Antibody Fv design against a mannose-6-phosphate isomerase domain protein

The target is the mannose-6-phosphate isomerase type II C-terminal domain-containing protein from a Gammaproteobacteria bacterium.

Target sequence: MLSLSFISLAYHGELILETRVKRPWGYYRVIHTIGKTIKVKELVIEPGKSLSNQRHFKRSEMWYVVKGKCMVNDDILSPLTESYNIPAKTWHRGYNPFNESCHIIEVQHGIECIEEDIEVNNN

Starting Fv, numbered sequentially along each chain: VH: QVQLQQSGAELVKPGASVKLSCKASGYKFLYRDMHWVKQRPGQGLEWIGEIYALEDYTNYNQIFEGKATLTVDKSSTTAYLQLSSLTSEDSAVYYCARSEEDGPIFDYWGQGTSVTVSS VL: DIVMTQSPSSLTVTAGEKVTMTCKSSQSLNVSGSDNSLLTWYQQIPGQPPKLLIYWASTRHSGVPDRFTGSGSGTDFTLTISSVQAEDLAVYYCQNNNNFAITFGVGTKLELK

The structures and binding effects here are model predictions, and experiments might show otherwise.

Step 1 is light-chain N97G + F100Y. Asn97 has no steady partner, while Phe100 rests on target Glu18 and Lys22. The pair is predicted to make a far tighter binder and is carried forward in the parent sequence, the best design so far. Tyr100 stays against target Lys22 and hydrogen-bonds to its backbone, and light-chain Asn98 gains a bond to the backbone of target Glu18. The added hydroxyl may help, as may glycine's freedom to let the loop settle.

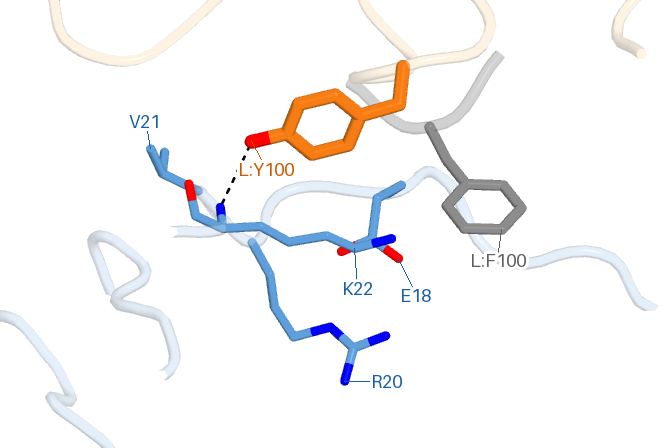
Light-chain F100Y beside target Glu18 and Lys22, with the old side chain gray, the new one orange and target residues blue. Here and below, any dashes link polar atoms that lie close in one sampled model; some don't hold up in repeat predictions, and the text doesn't count them.

Step 2 is heavy-chain Y31F + L54H. Tyr31 lies on target Ile118 and Val120, and Leu54 makes no lasting contact. The binder ends up with better predicted binding, and both replacements join the parent sequence. Phe31 keeps the same partners, and His54 reaches target Val120. This nonpolar patch appears not to need the hydroxyl and may benefit from fuller coverage.

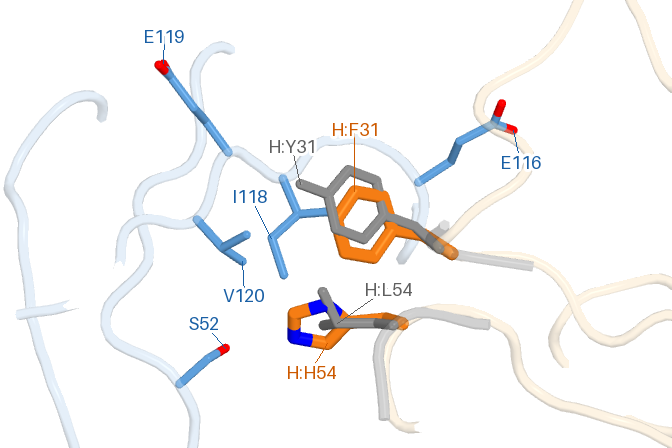
Heavy-chain Y31F + L54H near target Ile118 and Val120.

Step 3 is heavy-chain K28E + E101Y. Lys28 hydrogen-bonds with target Glu116 and Ile118, while Glu101 pairs with target Lys39 and bonds to the Glu115 backbone. Modelled binding worsens sharply, and no reliable complex emerges. Likely causes are a new acid beside target Glu116 and the loss of a salt bridge.

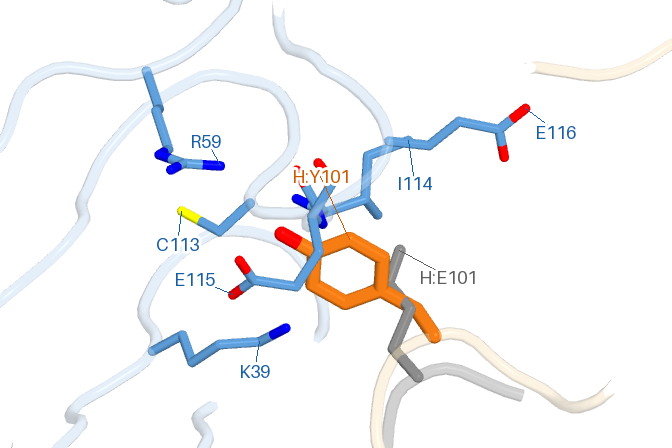
Heavy-chain E101Y, overlaid on the parent pose, near target Lys39 and Glu115.

Step 4 is heavy-chain Y52L + Y57F. Tyr52 lies against target Arg23, and Tyr57 spans target Lys22 to Pro24. The prediction is a much looser binder than the parent sequence, with no dependable placement. Losing the ring at 52 is the more drastic change and the likelier cause.

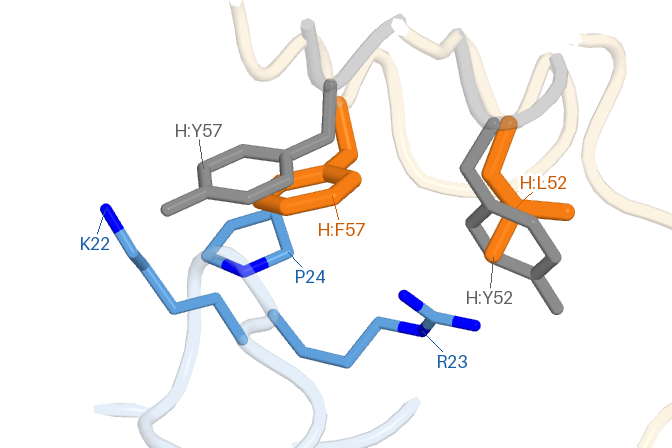
Heavy-chain Y52L + Y57F beside target Lys22, Arg23 and Pro24.

Step 5 is heavy-chain Y57R + light-chain L38D. The tyrosine covers target Lys22 to Pro24, and the leucine meets target Leu17. Computed binding ends up far worse, and the binder's position is uncertain. Arginine beside basic residues and aspartate beside a leucine are both plausible mismatches.

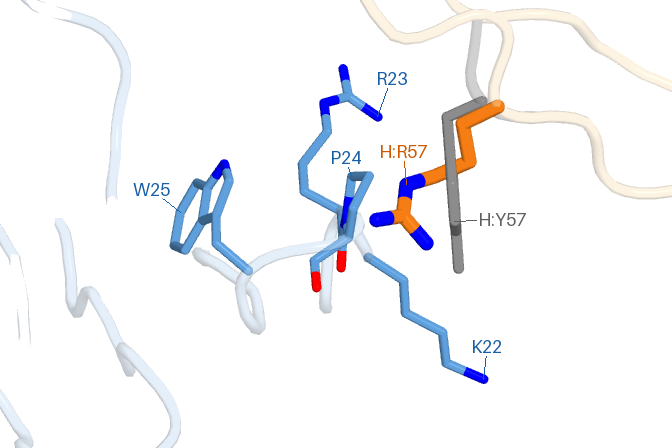
Heavy-chain Y57R, overlaid on the parent pose, near target Lys22 to Trp25.

Step 6 is heavy-chain Y52E + D102W. Tyr52 contacts target Arg23, and Asp102 forms a salt bridge with target Lys39. Predicted binding falls steeply, leaving no trustworthy structure. Giving up an aromatic contact and a charge pair together may be responsible.

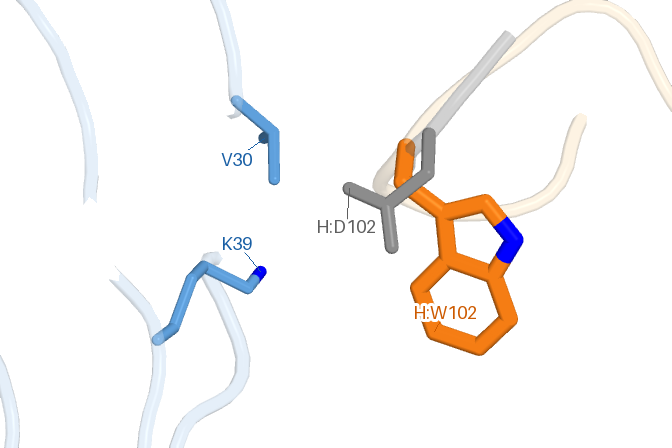
Heavy-chain D102W, overlaid on the parent pose, near target Val30 and Lys39.

Step 7 is heavy-chain R32G + Y57V. Arg32 pairs with target Glu116, and Tyr57 lies along target Lys22 to Pro24. The variant is expected to bind far more loosely and cannot be placed with confidence. Glycine cannot keep the salt bridge, and valine is probably too short to stand in for a ring.

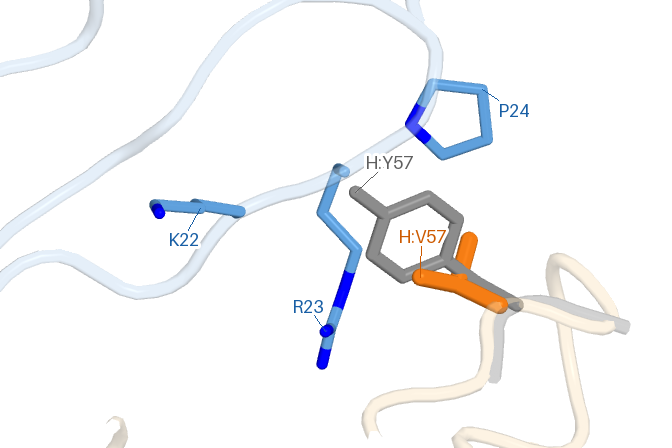
Heavy-chain Y57V, overlaid on the parent pose, near target Lys22 to Pro24.

Step 8 is heavy-chain E55I + light-chain L38M. Glu55 pairs with target Arg23, touches Pro24 and hydrogen-bonds to Trp25, while Leu38 sits on target Leu17. The binder ends up far worse in the prediction, with no clear binding mode. Isoleucine can make neither polar interaction, which may matter more than the mild change to methionine.

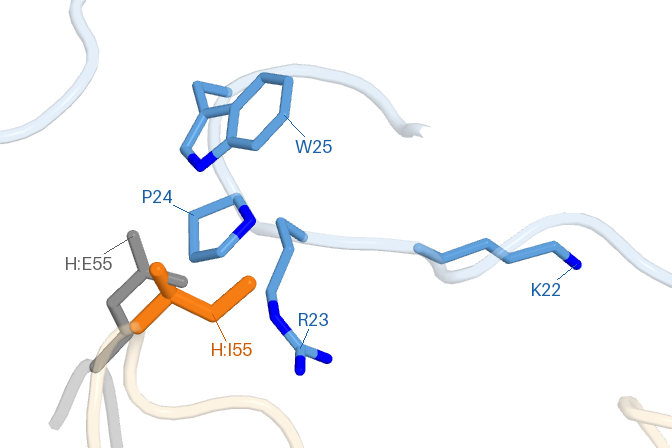
Heavy-chain E55I, overlaid on the parent pose, near target Arg23 and Trp25.

Step 9 is heavy-chain F31E + light-chain Q27T. Phe31 covers target Ile118 and Val120, whereas Gln27 only grazes target Glu14 to Ile16. Modelled binding worsens greatly, and the complex is poorly defined. A charge against the nonpolar patch is the likelier problem.

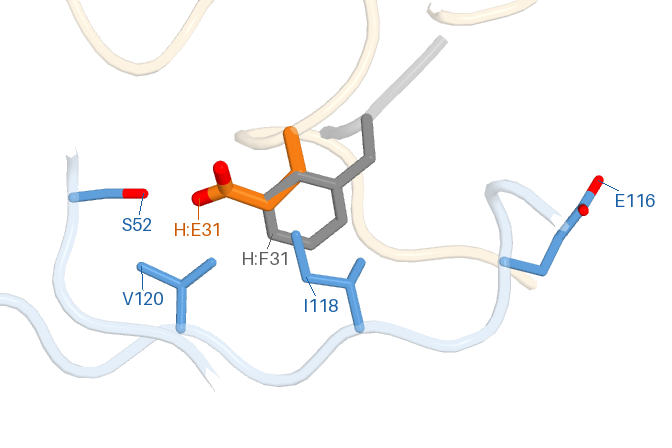
Heavy-chain F31E near target Glu116, Ile118 and Val120.

Step 10 is light-chain N30R + Y100R. Asn30 brushes target Leu17, while Tyr100 contacts target Glu18 and Lys22 and bonds to the latter's backbone. The pair makes a looser binder in the model. Arg30 stays peripheral, but Arg100 loses the hydrogen bond and brings positive charge near target Lys22, which probably explains the decline.

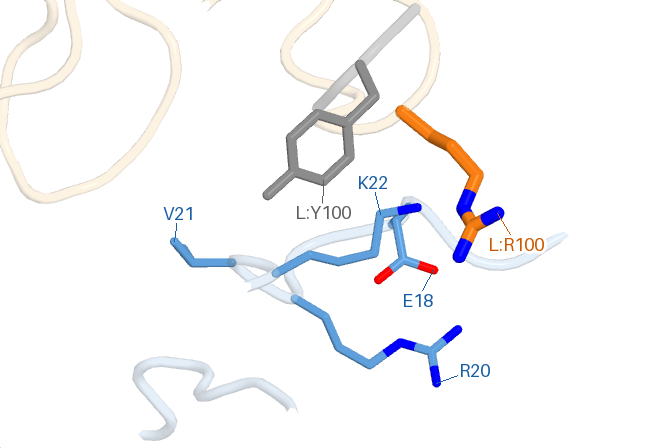
Light-chain Y100R beside target Glu18 and Lys22.

Step 11 is heavy-chain Y57F + G103W. Tyr57 rests on target Lys22 to Pro24, and Gly103 has no stable contact. Predicted binding ends up far better, and both replacements enter the parent sequence. Phe57 keeps the tyrosine's contacts. Trp103 reaches target Thr19 and Val30, while heavy-chain Asp102 gains contact with target Val30 and a hydrogen bond to target Tyr28. The indole plausibly fills unused space, though it is not tested alone. The result also points toward Y52L as the trouble in step 4.

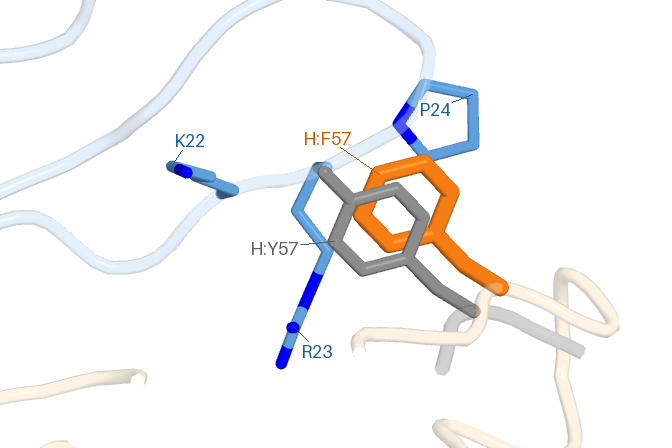
Heavy-chain Y57F beside target Lys22, Arg23 and Pro24.

Step 12 is heavy-chain D102I + light-chain G97I. Asp102 engages target Tyr28, Val30 and Lys39, and Gly97 skims target Leu17 and Glu18. Computed binding drops sharply, with no convincing placement. Isoleucine at 102 cannot supply the salt bridge or side-chain hydrogen bond, and at 97 it may crowd the loop.

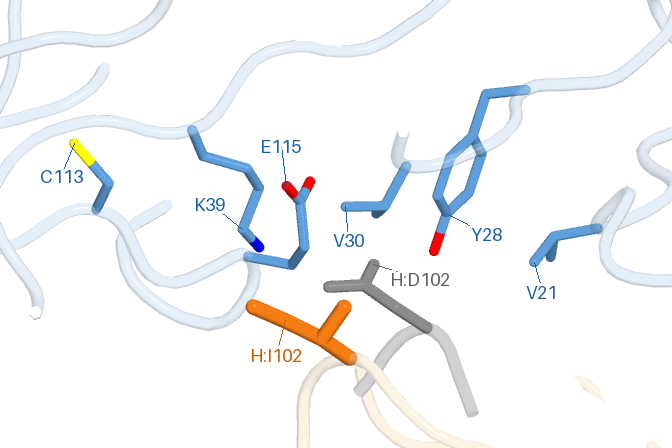
Heavy-chain D102I, overlaid on the parent pose, near target Tyr28, Val30 and Lys39.

Step 13 is light-chain N99R + Y100H. Asn99 bonds to the target backbone at Glu18 and Arg20, and Tyr100 does so at Lys22. The binder is predicted to be neither tighter nor looser, so the parent sequence stands. Of these bonds only the one to Glu18 survives, and Arg99 touches target Val21 while nearing the like-charged Arg23. New interactions of heavy-chain His54 with target Ser52 and heavy-chain Glu55 with target Arg23 may offset the losses.

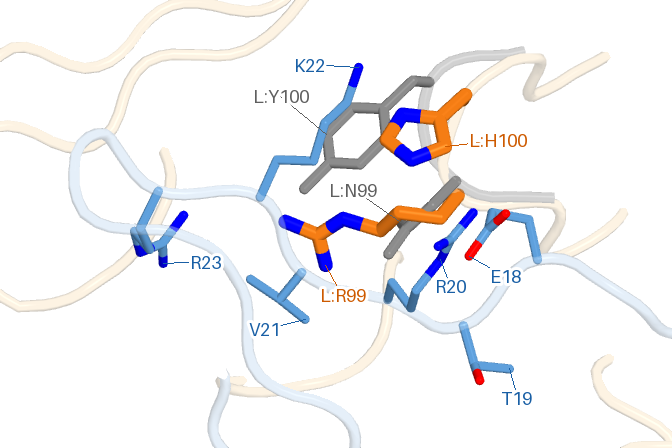
Light-chain N99R + Y100H along target Glu18 to Arg23.

Step 14 is heavy-chain D33R + Y52D. Both old residues meet target Arg23, Asp33 through a salt bridge and Tyr52 through packing. Modelled binding ends up worse. Heavy-chain Asp52 and Glu101 now pair with that arginine, but Arg33 finds no steady partner, and some contacts with target Trp25, Ile118 and Val120 disappear. Relocating the acid apparently does not make up for the original acid and ring.

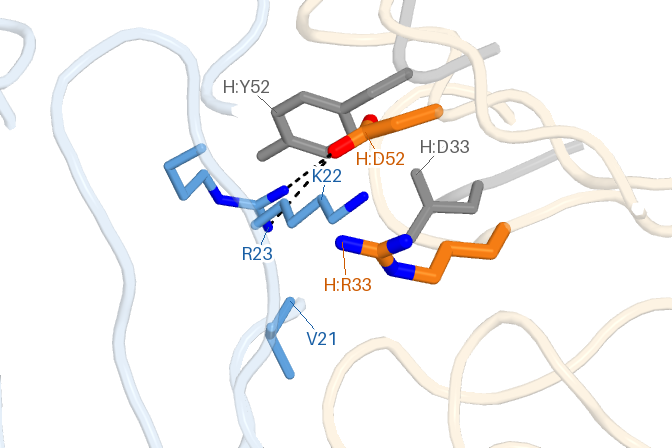
Heavy-chain D33R + Y52D near target Val21 to Arg23.

Step 15 is heavy-chain R32K + light-chain L38V. Arg32 forms a salt bridge with target Glu116, and Leu38 touches target Leu17. Predicted binding worsens. Valine keeps its contact, but lysine hardly reaches the glutamate, and heavy-chain Glu55 loses its bond to target Trp25. Arginine's reach may matter as well as its charge.

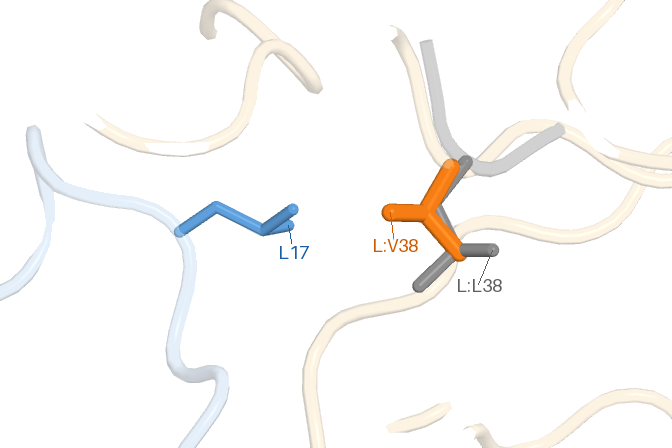
Light-chain L38V beside target Leu17.

Step 16 is light-chain S28R + L29F. Both old residues lie at the fringe of target Leu17. The pair is expected to loosen binding. Arg28 pairs with target Glu14 and rests on Ile16, but light-chain Val31, Leu38 and Asn98 lose their packing on target Thr19 or Leu17 as other residues move in. The rearrangement seems to cost more than the salt bridge returns.

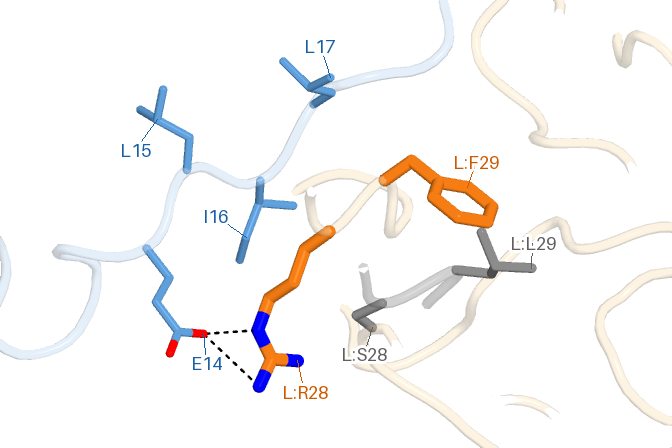
Light-chain S28R + L29F along target Glu14 to Leu17.

Step 17 is heavy-chain D102F + light-chain N99H. Asp102 bonds to target Tyr28 and Lys39, and Asn99 to the target backbone at Glu18 and Arg20. Computed binding ends up far worse. Phe102 keeps the same neighbours and His99 lies on target Thr19 and Val21, but those polar bonds are gone. Packing alone appears a poor substitute.

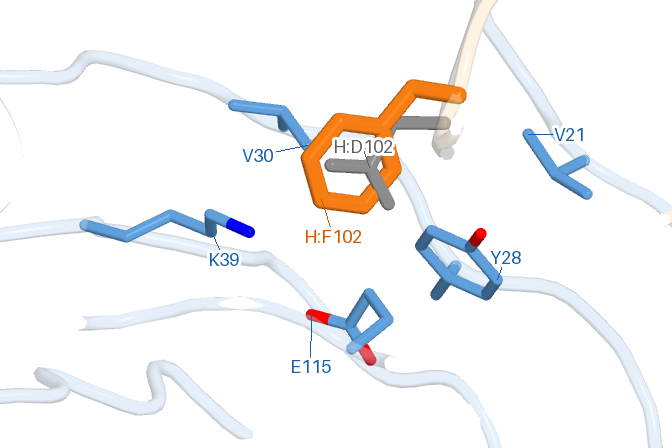
Heavy-chain D102F among target Tyr28, Val30, Lys39 and Glu115.

The best design overall comes from step 11 and is predicted to bind far better than the start. It carries heavy-chain Y31F + L54H + Y57F + G103W and light-chain N97G + F100Y.

Final sequence: VH: QVQLQQSGAELVKPGASVKLSCKASGYKFLFRDMHWVKQRPGQGLEWIGEIYAHEDFTNYNQIFEGKATLTVDKSSTTAYLQLSSLTSEDSAVYYCARSEEDWPIFDYWGQGTSVTVSS VL: DIVMTQSPSSLTVTAGEKVTMTCKSSQSLNVSGSDNSLLTWYQQIPGQPPKLLIYWASTRHSGVPDRFTGSGSGTDFTLTISSVQAEDLAVYYCQNGNNYAITFGVGTKLELK

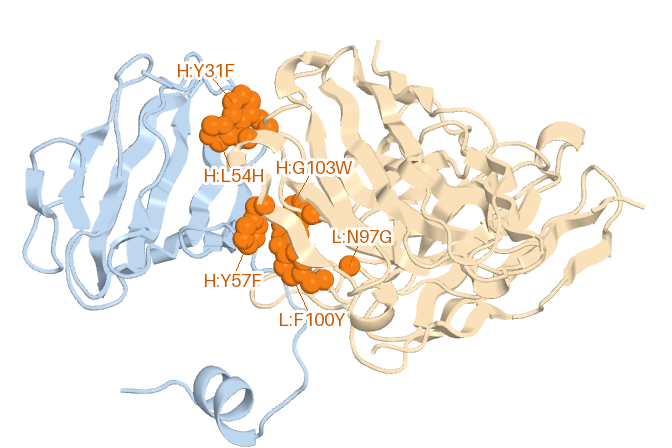
The final complex, with the target pale blue, the binder pale orange and side chains that differ from the start as orange spheres.

The predictions favor a heavy chain that matches the target's charges: Arg32 for target Glu116, Asp33 for target Arg23, and Asp102 for target Lys39 and Tyr28. Heavy-chain Lys28, Glu55 and Glu101 add hydrogen bonds. Rings suit the surrounding surfaces, with heavy-chain Phe31 and His54 at the target's Ile118 and Val120 patch, Tyr52 and Phe57 along target Lys22 to Pro24, and Trp103 against target Thr19 and Val30. In the light chain, the favored set is a nonpolar residue at 38 for target Leu17, glycine at 97, and residues at 98 to 100 that hydrogen-bond to the target backbone.

The predictions generally disfavor charges on nonpolar patches, added positive charge beside target Lys22, loss of the heavy-chain rings, and hydrophobic substitutes for the interface acids. Because the replacements come in pairs, each single-position preference remains an inference.